# An antibody Fv against a GspG domain-containing protein

The target is a bacterial type II secretion system protein GspG C-terminal domain-containing protein: MKMKQLALALLLISSLTACKAAEDAQKTIEEGAKLTTGQIDRAKVLSDLTQITGALATYRMQNEKYPDSLKDLNLSLNYPQDLEYDAKTGNVRSKTFPDL

The starting Fv, with its heavy (HC) and light (LC) chains each numbered sequentially: VH: QVQLTESGPGLVAPSQSLSITCTVSGFSLTKYFVHWVRQPPGKGLEWLVVILSNGSAYYNSALKSRLSISKDNSKSQVFLKMNSLQTDDTAMYYCARDLVMDYWGQGTTLTVSS VL: DIELTQSPATLSVTPGDSVSLSCRASQSLQFDLHWYQQKSHESPRLLIKYAYIPESGIPSRFSGSGSGTDFTLSINSVETEDFGMYFCQQNIGLEFTFGGGTKLEIK

Co-folded model of the target and the binder:
């Protein structure tokens, strides 16, 4: 590759990397804004909690203990950051909707 | 199509043992739990035992000393044994599938009569 | 041991009425509470799982609510085919238990 073609390729890669970083930052800001504005969907939180309830019951029966982390359940959750989990009791609650 | 079918002796004398079979089709016993649940005439449902996909079992603690469950995955069969039968063991016996009992058999009647 | 108390024991209603059946647990179940229907001479049928989720093919007049210790099965506009027994059931931990049932009967 000629020196000019290599330099152009490096510039294009750098630009694509910066665009992806900007896209990732925008997505993080949008997710944070949803959490701070109360845009967390109650129906999706309920779906998360019921899905977790079933997976915890199965895990407990198969392993005779609760998992150390909800990540061990391998679930695709809508709002994992909104959840508080107690591995000793298997209790899960939503920070936004504690009445659930 | 998911089906569960119970079969058993129908009538047994007190103090004897029961053996009943749940034959399943449309799903694998290596992937699903199976329960036994009984219902005395005119009364409610009483959970007896579950066998997990991996073969582990959990029993109703009040009946555990008299119950055993096993299965044959290749024959699609689950077996319940109950020892020391008494007249109050007279009931309809059902098998049911999975953690939340989404499919039930038609049941088999056991009468324990002296 | 977890106890489930269903109330009332019997509901006598006219078709078209709306009703609520109660199930109360002796300790928190979170969402691990399920509802079954049993018509005369039939096997139990799963209606509602995890307190809220209807099983496939269940009529929309059936709905569940509650969490923790207090749960409700609601039937909006009871139909003649709905008469029978209703059981709640829990499976938290290693134990499965049923409530005593509520009989829904024609008035």
């Amino acid at each position: 590759m000629k020196m000019k073609q290599l330099a152009l390729a490096l510039l294009l890669i750098s630009s694509l990397t910066a665009c992806k970083a900007a896209e990732d930052a925008q997505k993080t800001i949008e997710e944070g804004a949803k959490l701070t504005t109360g845009q967390i969907d109650r129906a999706k939180v309920l779906s998360d909690l019921t899905q977790i309830t079933g997976a915890l019951a199965t895990y407990r029966m198969q392993n005779e203990k609760y998992p150390d982390s909800l990540k061990d359940l391998n679930l695709s959750l809508n709002y994992p950051q909104d959840l508080e989990y107690d591995a000793k009791t298997g209790n899960v609650r939503s920070k936004t909707f504690p009445d659930l | 199509q998911v089906q569960l079918t119970e079969s058993g002796p129908g009538l047994v004398a007190p103090s004897q043992s029961l053996s009943i079979t749940c034959t399943v089709s449309g799903f694998s016993l290596t992937k699903y739990f199976v329960h036994w649940v009984r219902q005395p005439p005119g009364k409610g449902l009483e959970w007896l035992v579950v066998i997990l996909s991996n073969g582990s079992a959990y029993y109703n603690s009040a009946l555990k000393s008299r119950l055993s469950i096993s299965k044959d995955n290749s024959k699609s069969q689950v077996f319940l044994k109950m020892n020391s039968l008494q007249t109050d063991d007279t009931a309809m016996y059902y098998c049911a599938r999975d953690l939340v009992m989404d499919y039930w058999g038609q049941g088999t009647t056991l009468t324990v009569s002296s | 041991d977890i106890e489930l108390t269903q109330s009332p024991a019997t509901l006598s209603v006219t078709p078209g009425d709306s009703v609520s059946l109660s199930c109360r647990a002796s300790q928190s179940l979170q969402f691990d509470l399920h509802w079954y229907q049993q018509k005369s001479h039939e096997s139990p049928r799963l209606l509602i799982k995890y307190a809220y989720i209807p099983e496939s093919g269940i009529p929309s007049r059936f709905s569940g609510s509650g969490s923790g210790t207090d749960f409700t099965l609601s039937i909006n506009s009871v139909e003649t085919e709905d008469f029978g027994m209703y059981f709640c059931q829990q499976n938290i931990g290693l134990e499965f238990t049923f409530g005593g049932g509520t009989k829904l009967e024609i008035k």

All structures and outcomes here are computed predictions, unconfirmed by experiment.

## CDR-H3 and CDR-L2 along the target helix

The first candidate changes HC Leu99 to Lys in CDR-H3, where the leucine grazes target Gly54, Ala57, Thr58 and Met61. The substitution is expected to reduce affinity sharply. No reliable bound structure emerges, but these uncharged neighbours probably offer little compensation for burying a charge.

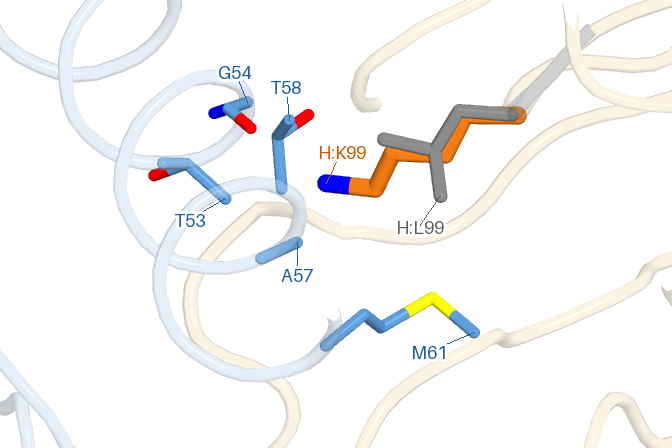
HC Leu99 (gray) to Lys (orange), overlaid on the earlier pose, with target Thr53, Gly54, Ala57, Thr58 and Met61 (blue). Here and below, any dashes link polar atoms that lie close in one sampled model; the text follows the consensus of the predictions, so the two can differ.

LC Tyr52 to Arg replaces a CDR-L2 ring that rests against target Leu46. The modelled interaction gets weaker. The arginine's placement is uncertain, though its charged tip is plausibly a poor partner for leucine.

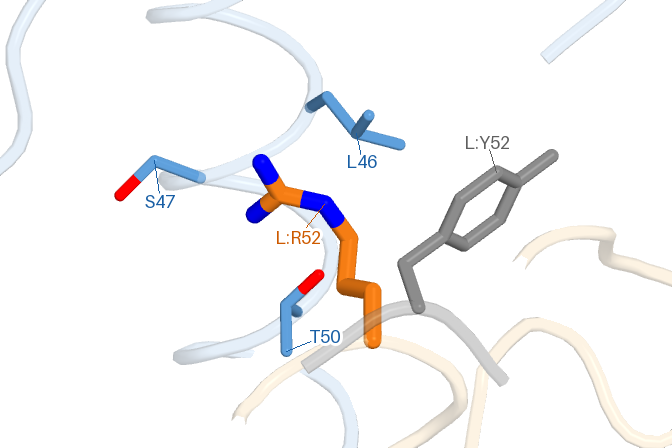
LC Tyr52 to Arg, beside target Leu46, Ser47 and Thr50.

In the same loop, LC Tyr50 to Gln removes a ring lying over target Thr50, Thr53 and Gly54. This is predicted to weaken binding greatly, and the new contacts cannot be assigned. Glycine leaves a shallow spot on a helix, which a flat ring may cover better than a flexible amide.

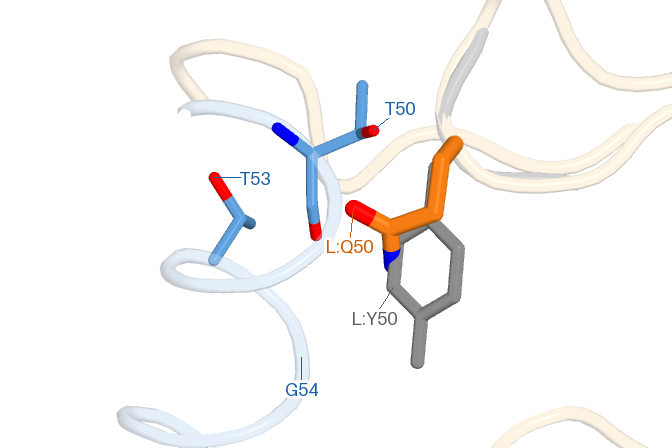
LC Tyr50 to Gln, overlaid on the earlier pose, with target Thr50, Thr53 and Gly54.

## The loops around target Met61

The next candidate pairs HC Phe33 to Leu in CDR-H1 with LC Tyr52 to Leu. The phenylalanine brushes target Thr58, Met61 and Gln62, while the tyrosine meets target Leu46. Predicted affinity falls, and neither leucine can be placed reliably. Lost aromatic surface may be responsible, at either site or both.

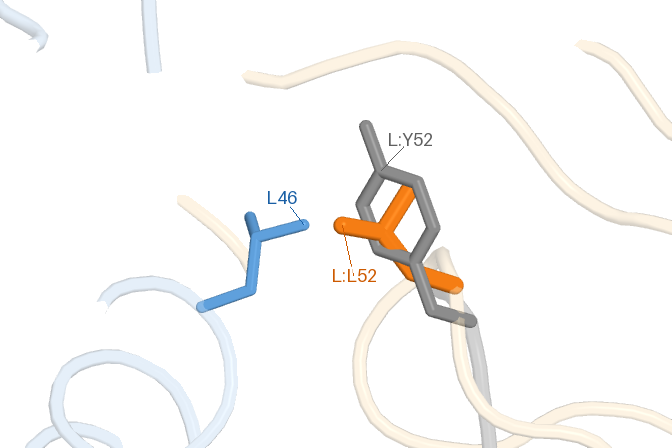
LC Tyr52 to Leu, beside target Leu46.

HC Phe33 to Leu is also combined with LC Ile92 to Met, at a CDR-L3 position in light contact with target Tyr66. The modelled interaction becomes much weaker, with no dependable geometry to explain it. Both pairs remove HC Phe33, which suggests that its ring matters without isolating the effect.

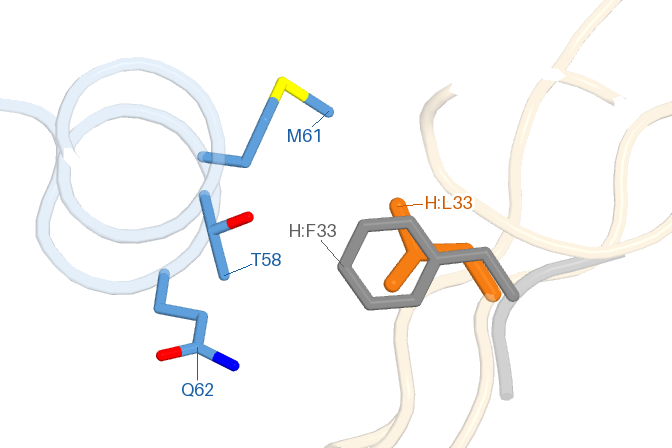
HC Phe33 to Leu, with target Thr58, Met61 and Gln62.

Another candidate joins HC Tyr58 to Gln in CDR-H2 with LC Leu94 to Gln in CDR-L3. The tyrosine lies against target Met61 and hydrogen-bonds to its backbone, and the leucine contacts target Arg60 and Met61. Expected affinity is about unchanged, so the starting design remains the current lead. HC Gln58 keeps the packing but loses the hydrogen bond, and LC Gln94 only skims Arg60. Closer contact between HC Phe33 and Met61 may offset these losses.

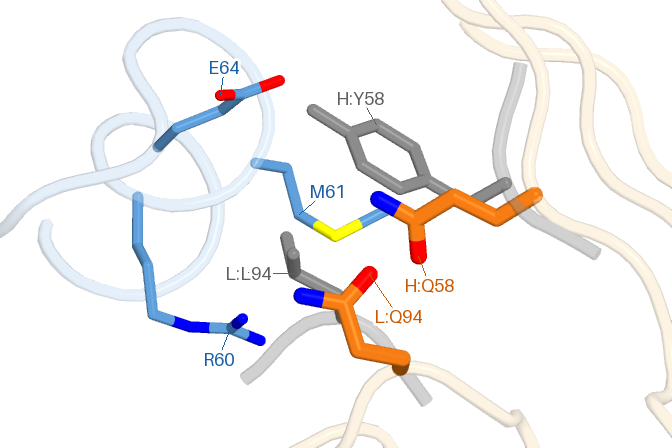
HC Tyr58 to Gln and LC Leu94 to Gln, with target Arg60, Met61 and Glu64.

HC Leu99 to Phe enlarges the side chain that lightly meets target Gly54, Ala57, Thr58 and Met61. It is predicted to weaken binding. The complex is poorly defined, but the space may be too tight for a rigid ring, however hydrophobic.

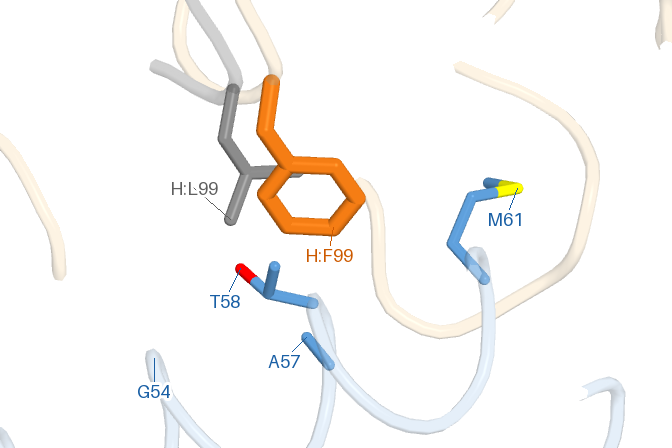
HC Leu99 to Phe, facing target Gly54, Ala57, Thr58 and Met61.

HC Leu99 to Pro sets a cyclic residue opposite the same patch. A large loss of affinity is expected, and no clear binding mode appears. Proline restricts the backbone and may distort CDR-H3. Together, the replacements here suggest a need for a moderately sized, nonpolar side chain on an unstrained loop.

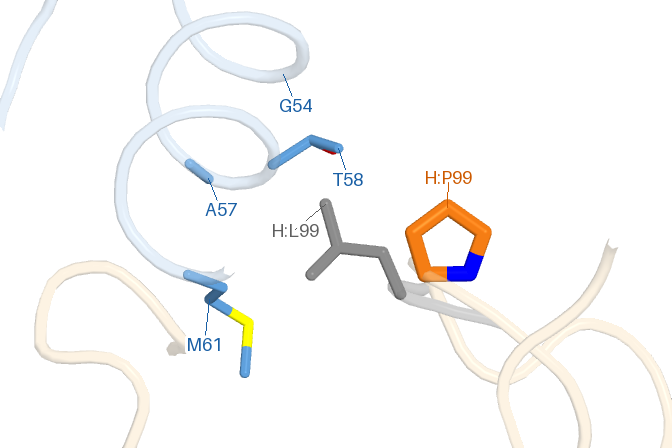
HC Leu99 to Pro, overlaid on the earlier pose, with target Gly54, Ala57, Thr58 and Met61.

In CDR-L3, LC Gly93 to Ala adds a methyl group where glycine just reaches target Arg60 and Met61. The modelled interaction weakens. The alanine's contacts are unresolved; it may cost backbone freedom while reaching too little of the target to repay that cost.

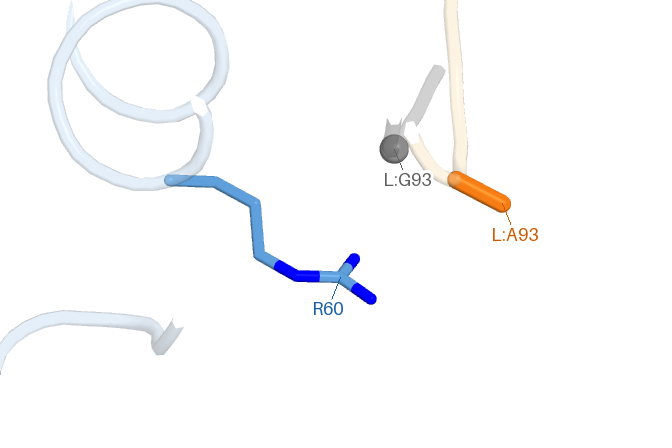
LC Gly93 to Ala, near target Arg60.

## The aromatic residues of CDR-L1 and CDR-H1

LC Phe31 to Asn alters a CDR-L1 residue nestled among target Leu46, Leu49, Thr50 and Thr53 on the helix and Leu100 at the chain's end. The substitution is expected to reduce affinity. Its structure remains uncertain, but a small polar amide seems ill suited to this leucine-rich patch.

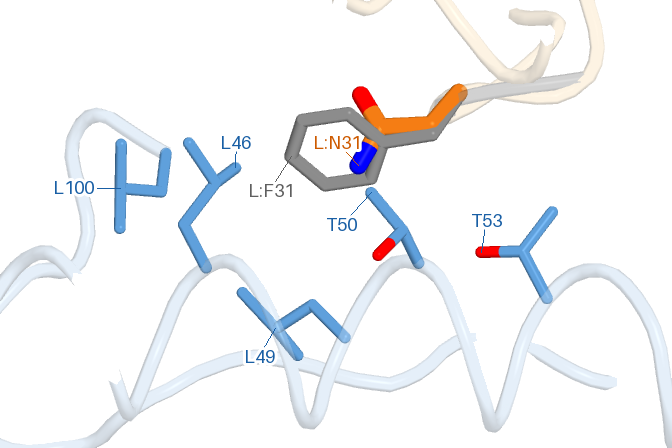
LC Phe31 to Asn, overlaid on the earlier pose, with target Leu46, Leu49, Thr50, Thr53 and Leu100.

LC Phe31 to Trp offers that patch a larger ring. Binding is predicted to weaken, again without a trustworthy structure. Since asparagine and tryptophan both fall short, the site probably selects for size as well as hydrophobicity.

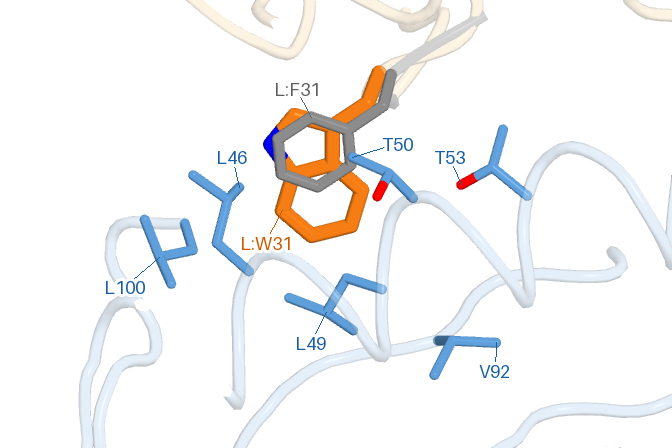
LC Phe31 to Trp, overlaid on the earlier pose, with target Leu46, Leu49, Thr50, Thr53, Val92 and Leu100.

HC Phe33 to Tyr adds a hydroxyl to the ring bordering target Thr58, Met61 and Gln62. The modelled interaction holds roughly steady, and the substitution is not kept. The tyrosine settles against Met61 while HC Leu52 loses its packing with Gln62, possibly an even trade.

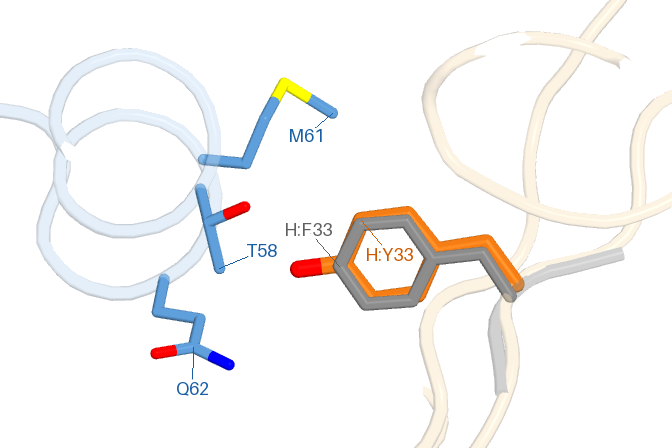
HC Phe33 to Tyr, with target Thr58, Met61 and Gln62.

## CDR-H2 at the end of the helix

HC Leu52 to Thr shortens a side chain that leans on target Met61 and Gln62. This is expected to enhance affinity, and the candidate becomes the current lead. The threonine itself hardly reaches Met61, but HC Phe33 now presses against Met61 and Gln62, and HC Ser53 hydrogen-bonds to Gln62. The smaller residue apparently lets its neighbours approach the helix.

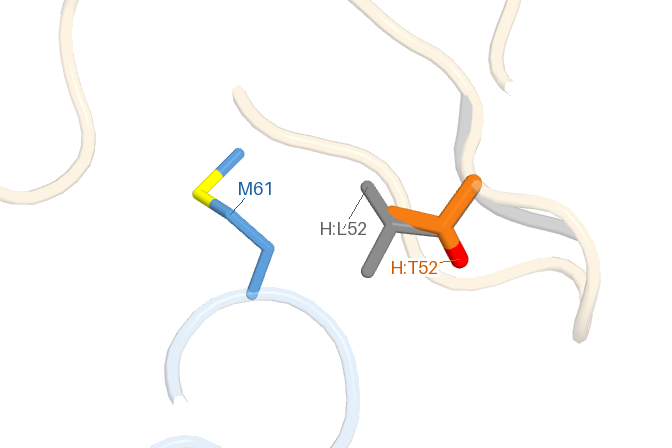
HC Leu52 to Thr near target Met61, with the earlier binder overlaid on the new pose.

On that background, HC Tyr58 to His accompanies LC Pro54 to Leu. The tyrosine holds target Met61 through packing and a backbone hydrogen bond, whereas the CDR-L2 proline has no persistent target contact. The modelled interaction gets stronger, and both substitutions enter the current lead. Histidine preserves both Met61 interactions and adds contact with target Glu64, while LC Leu54 still finds no steady partner. HC Thr52 now meets target Gln62, whose hydrogen bond passes from HC Ser53 to the backbone of HC Asn54. A compact polar ring may suit the acidic Glu64, but neither substitution is tested alone.

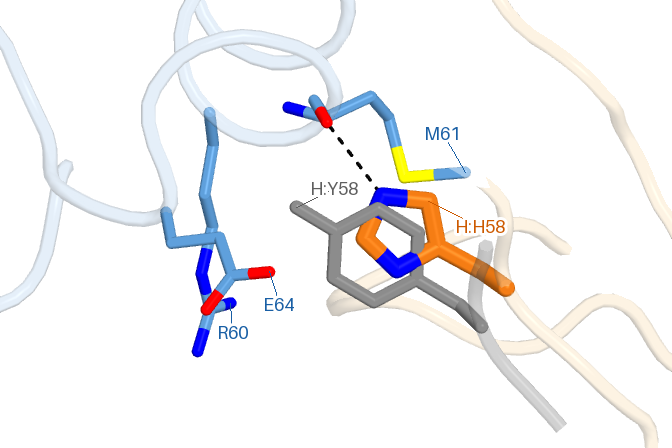
HC Tyr58 to His, with target Arg60, Met61 and Glu64.

HC Ser56 to Asp introduces a charge where serine sits at the fringe of target Met61 and Gln62. Expected affinity drops relative to the current lead. The aspartate grazes only Gln62, whose hydrogen bond reverts from the HC Asn54 backbone to HC Ser53. The carboxylate gains no charged partner and may unsettle the loop.

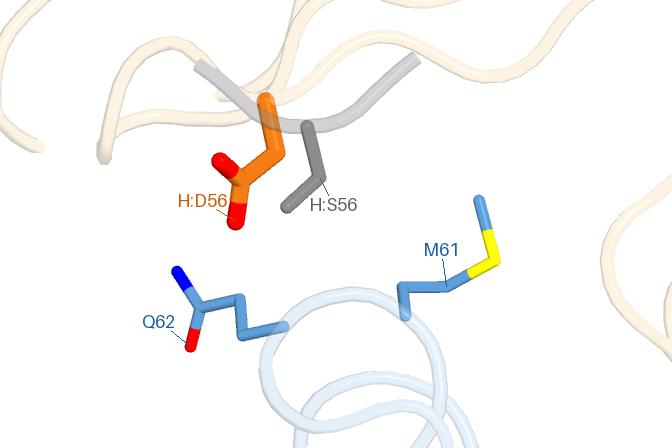
HC Ser56 to Asp, beside target Met61 and Gln62.

## The light chain around target Arg60

LC Gly93 to Trp places a bulky ring where glycine makes only glancing contact with target Arg60 and Met61. It is predicted to strengthen binding and joins the current lead. The tryptophan lies against target Arg60, Glu64 and Tyr66, and its backbone hydrogen-bonds to Arg60. That arginine also gains a salt bridge with LC Asp32 and a hydrogen bond with the LC Asn91 backbone, while HC Asn54 gains one with target Gln62. Unlike alanine, tryptophan may reach enough surface to repay the loss of glycine, although the two are tested on different backgrounds.

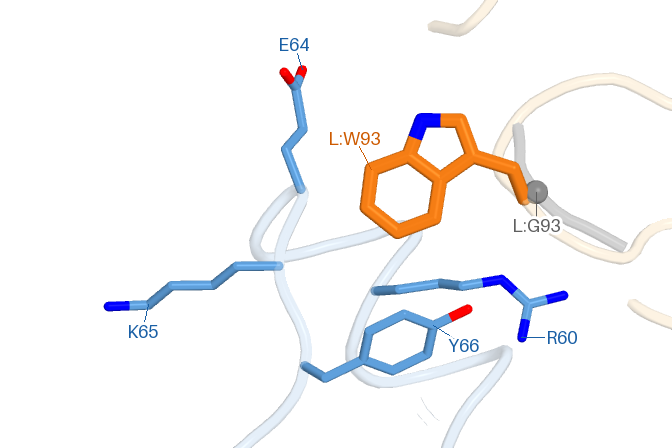
LC Gly93 to Trp, with target Arg60, Glu64, Lys65 and Tyr66.

In CDR-L1, LC Asp32 to Ala removes the carboxylate paired with target Arg60. The modelled interaction gets far weaker. Alanine merely brushes target Thr53, and HC Thr52, Asn54 and His58 lose interactions with target Met61, Gln62 and Glu64, respectively. These distant losses suggest that the salt bridge helps orient the whole Fv.

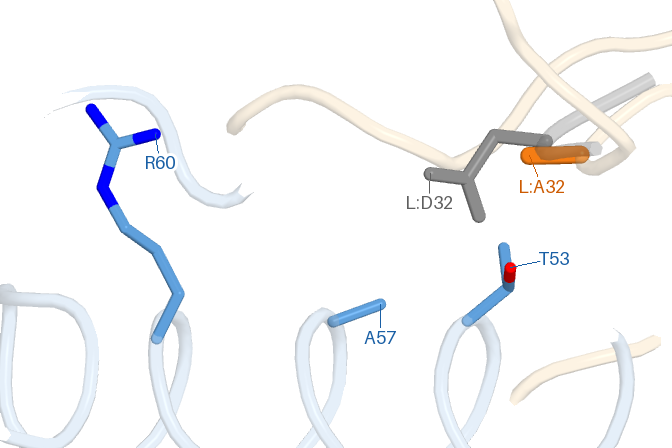
LC Asp32 to Ala, with target Thr53, Ala57 and Arg60.

LC Asn91 to Gly and LC Phe96 to His come together in CDR-L3. The asparagine's backbone hydrogen-bonds to target Arg60, and the phenylalanine rests on target Met61. The pair is expected to reduce affinity substantially. Glycine retains the backbone bond, but histidine scarcely contacts Met61 and LC Trp93 loses its packing with target Glu64. New Met61 contacts from HC Val50 and Leu99 evidently do not compensate. A more polar ring, a looser loop or both could be responsible.

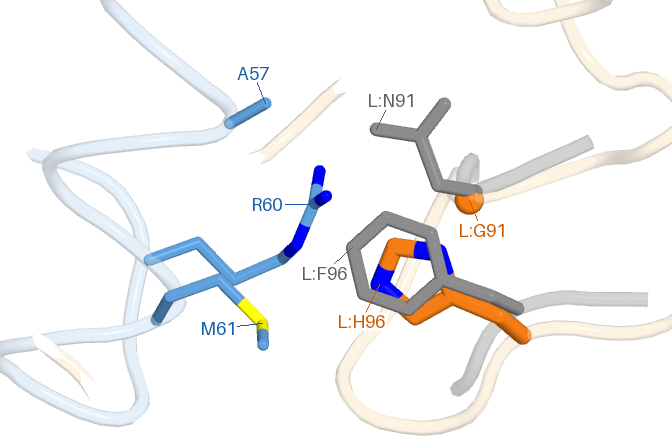
LC Asn91 to Gly and LC Phe96 to His, with target Ala57, Arg60 and Met61.

## The interface as a whole

The best design combines HC Leu52 to Thr, HC Tyr58 to His, LC Pro54 to Leu and LC Gly93 to Trp. Its interface is confidently modelled, and its predicted binding is far stronger than that of the starting Fv.

Its sequence is: VH: QVQLTESGPGLVAPSQSLSITCTVSGFSLTKYFVHWVRQPPGKGLEWLVVITSNGSAHYNSALKSRLSISKDNSKSQVFLKMNSLQTDDTAMYYCARDLVMDYWGQGTTLTVSS VL: DIELTQSPATLSVTPGDSVSLSCRASQSLQFDLHWYQQKSHESPRLLIKYAYILESGIPSRFSGSGSGTDFTLSINSVETEDFGMYFCQQNIWLEFTFGGGTKLEIK

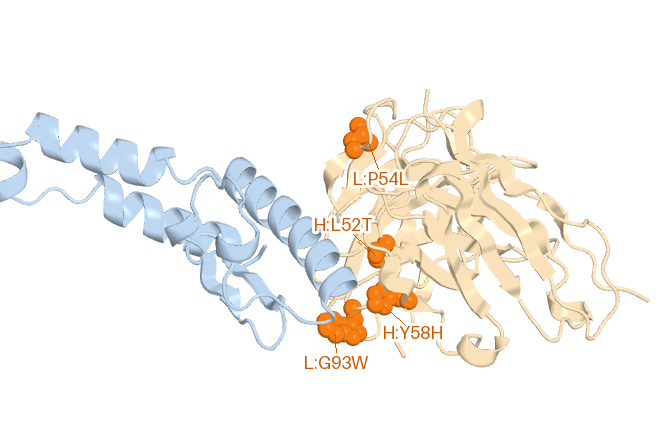
The final complex, with the target pale blue, the binder pale orange and the substituted side chains as orange spheres.

Along the target helix from Leu46 to Gly54, the predictions favor aromatic residues: phenylalanine at LC 31 and tyrosines at LC 50 and 52. Around target Ala57 and Met61, they favor leucine at HC 99 and, less certainly, hydrophobic rings at HC 33 and LC 96. Near target Gln62 and Glu64, they favor a small threonine at HC 52 and possibly histidine at HC 58. Target Arg60 appears best served by aspartate at LC 32, tryptophan at LC 93 and hydrogen bonds from the CDR-L3 backbone.

The predictions disfavor removing the salt bridge, replacing the LC rings with polar side chains, enlarging LC Phe31, adding an acid at HC 56, or placing lysine, proline or a bulky ring at HC 99.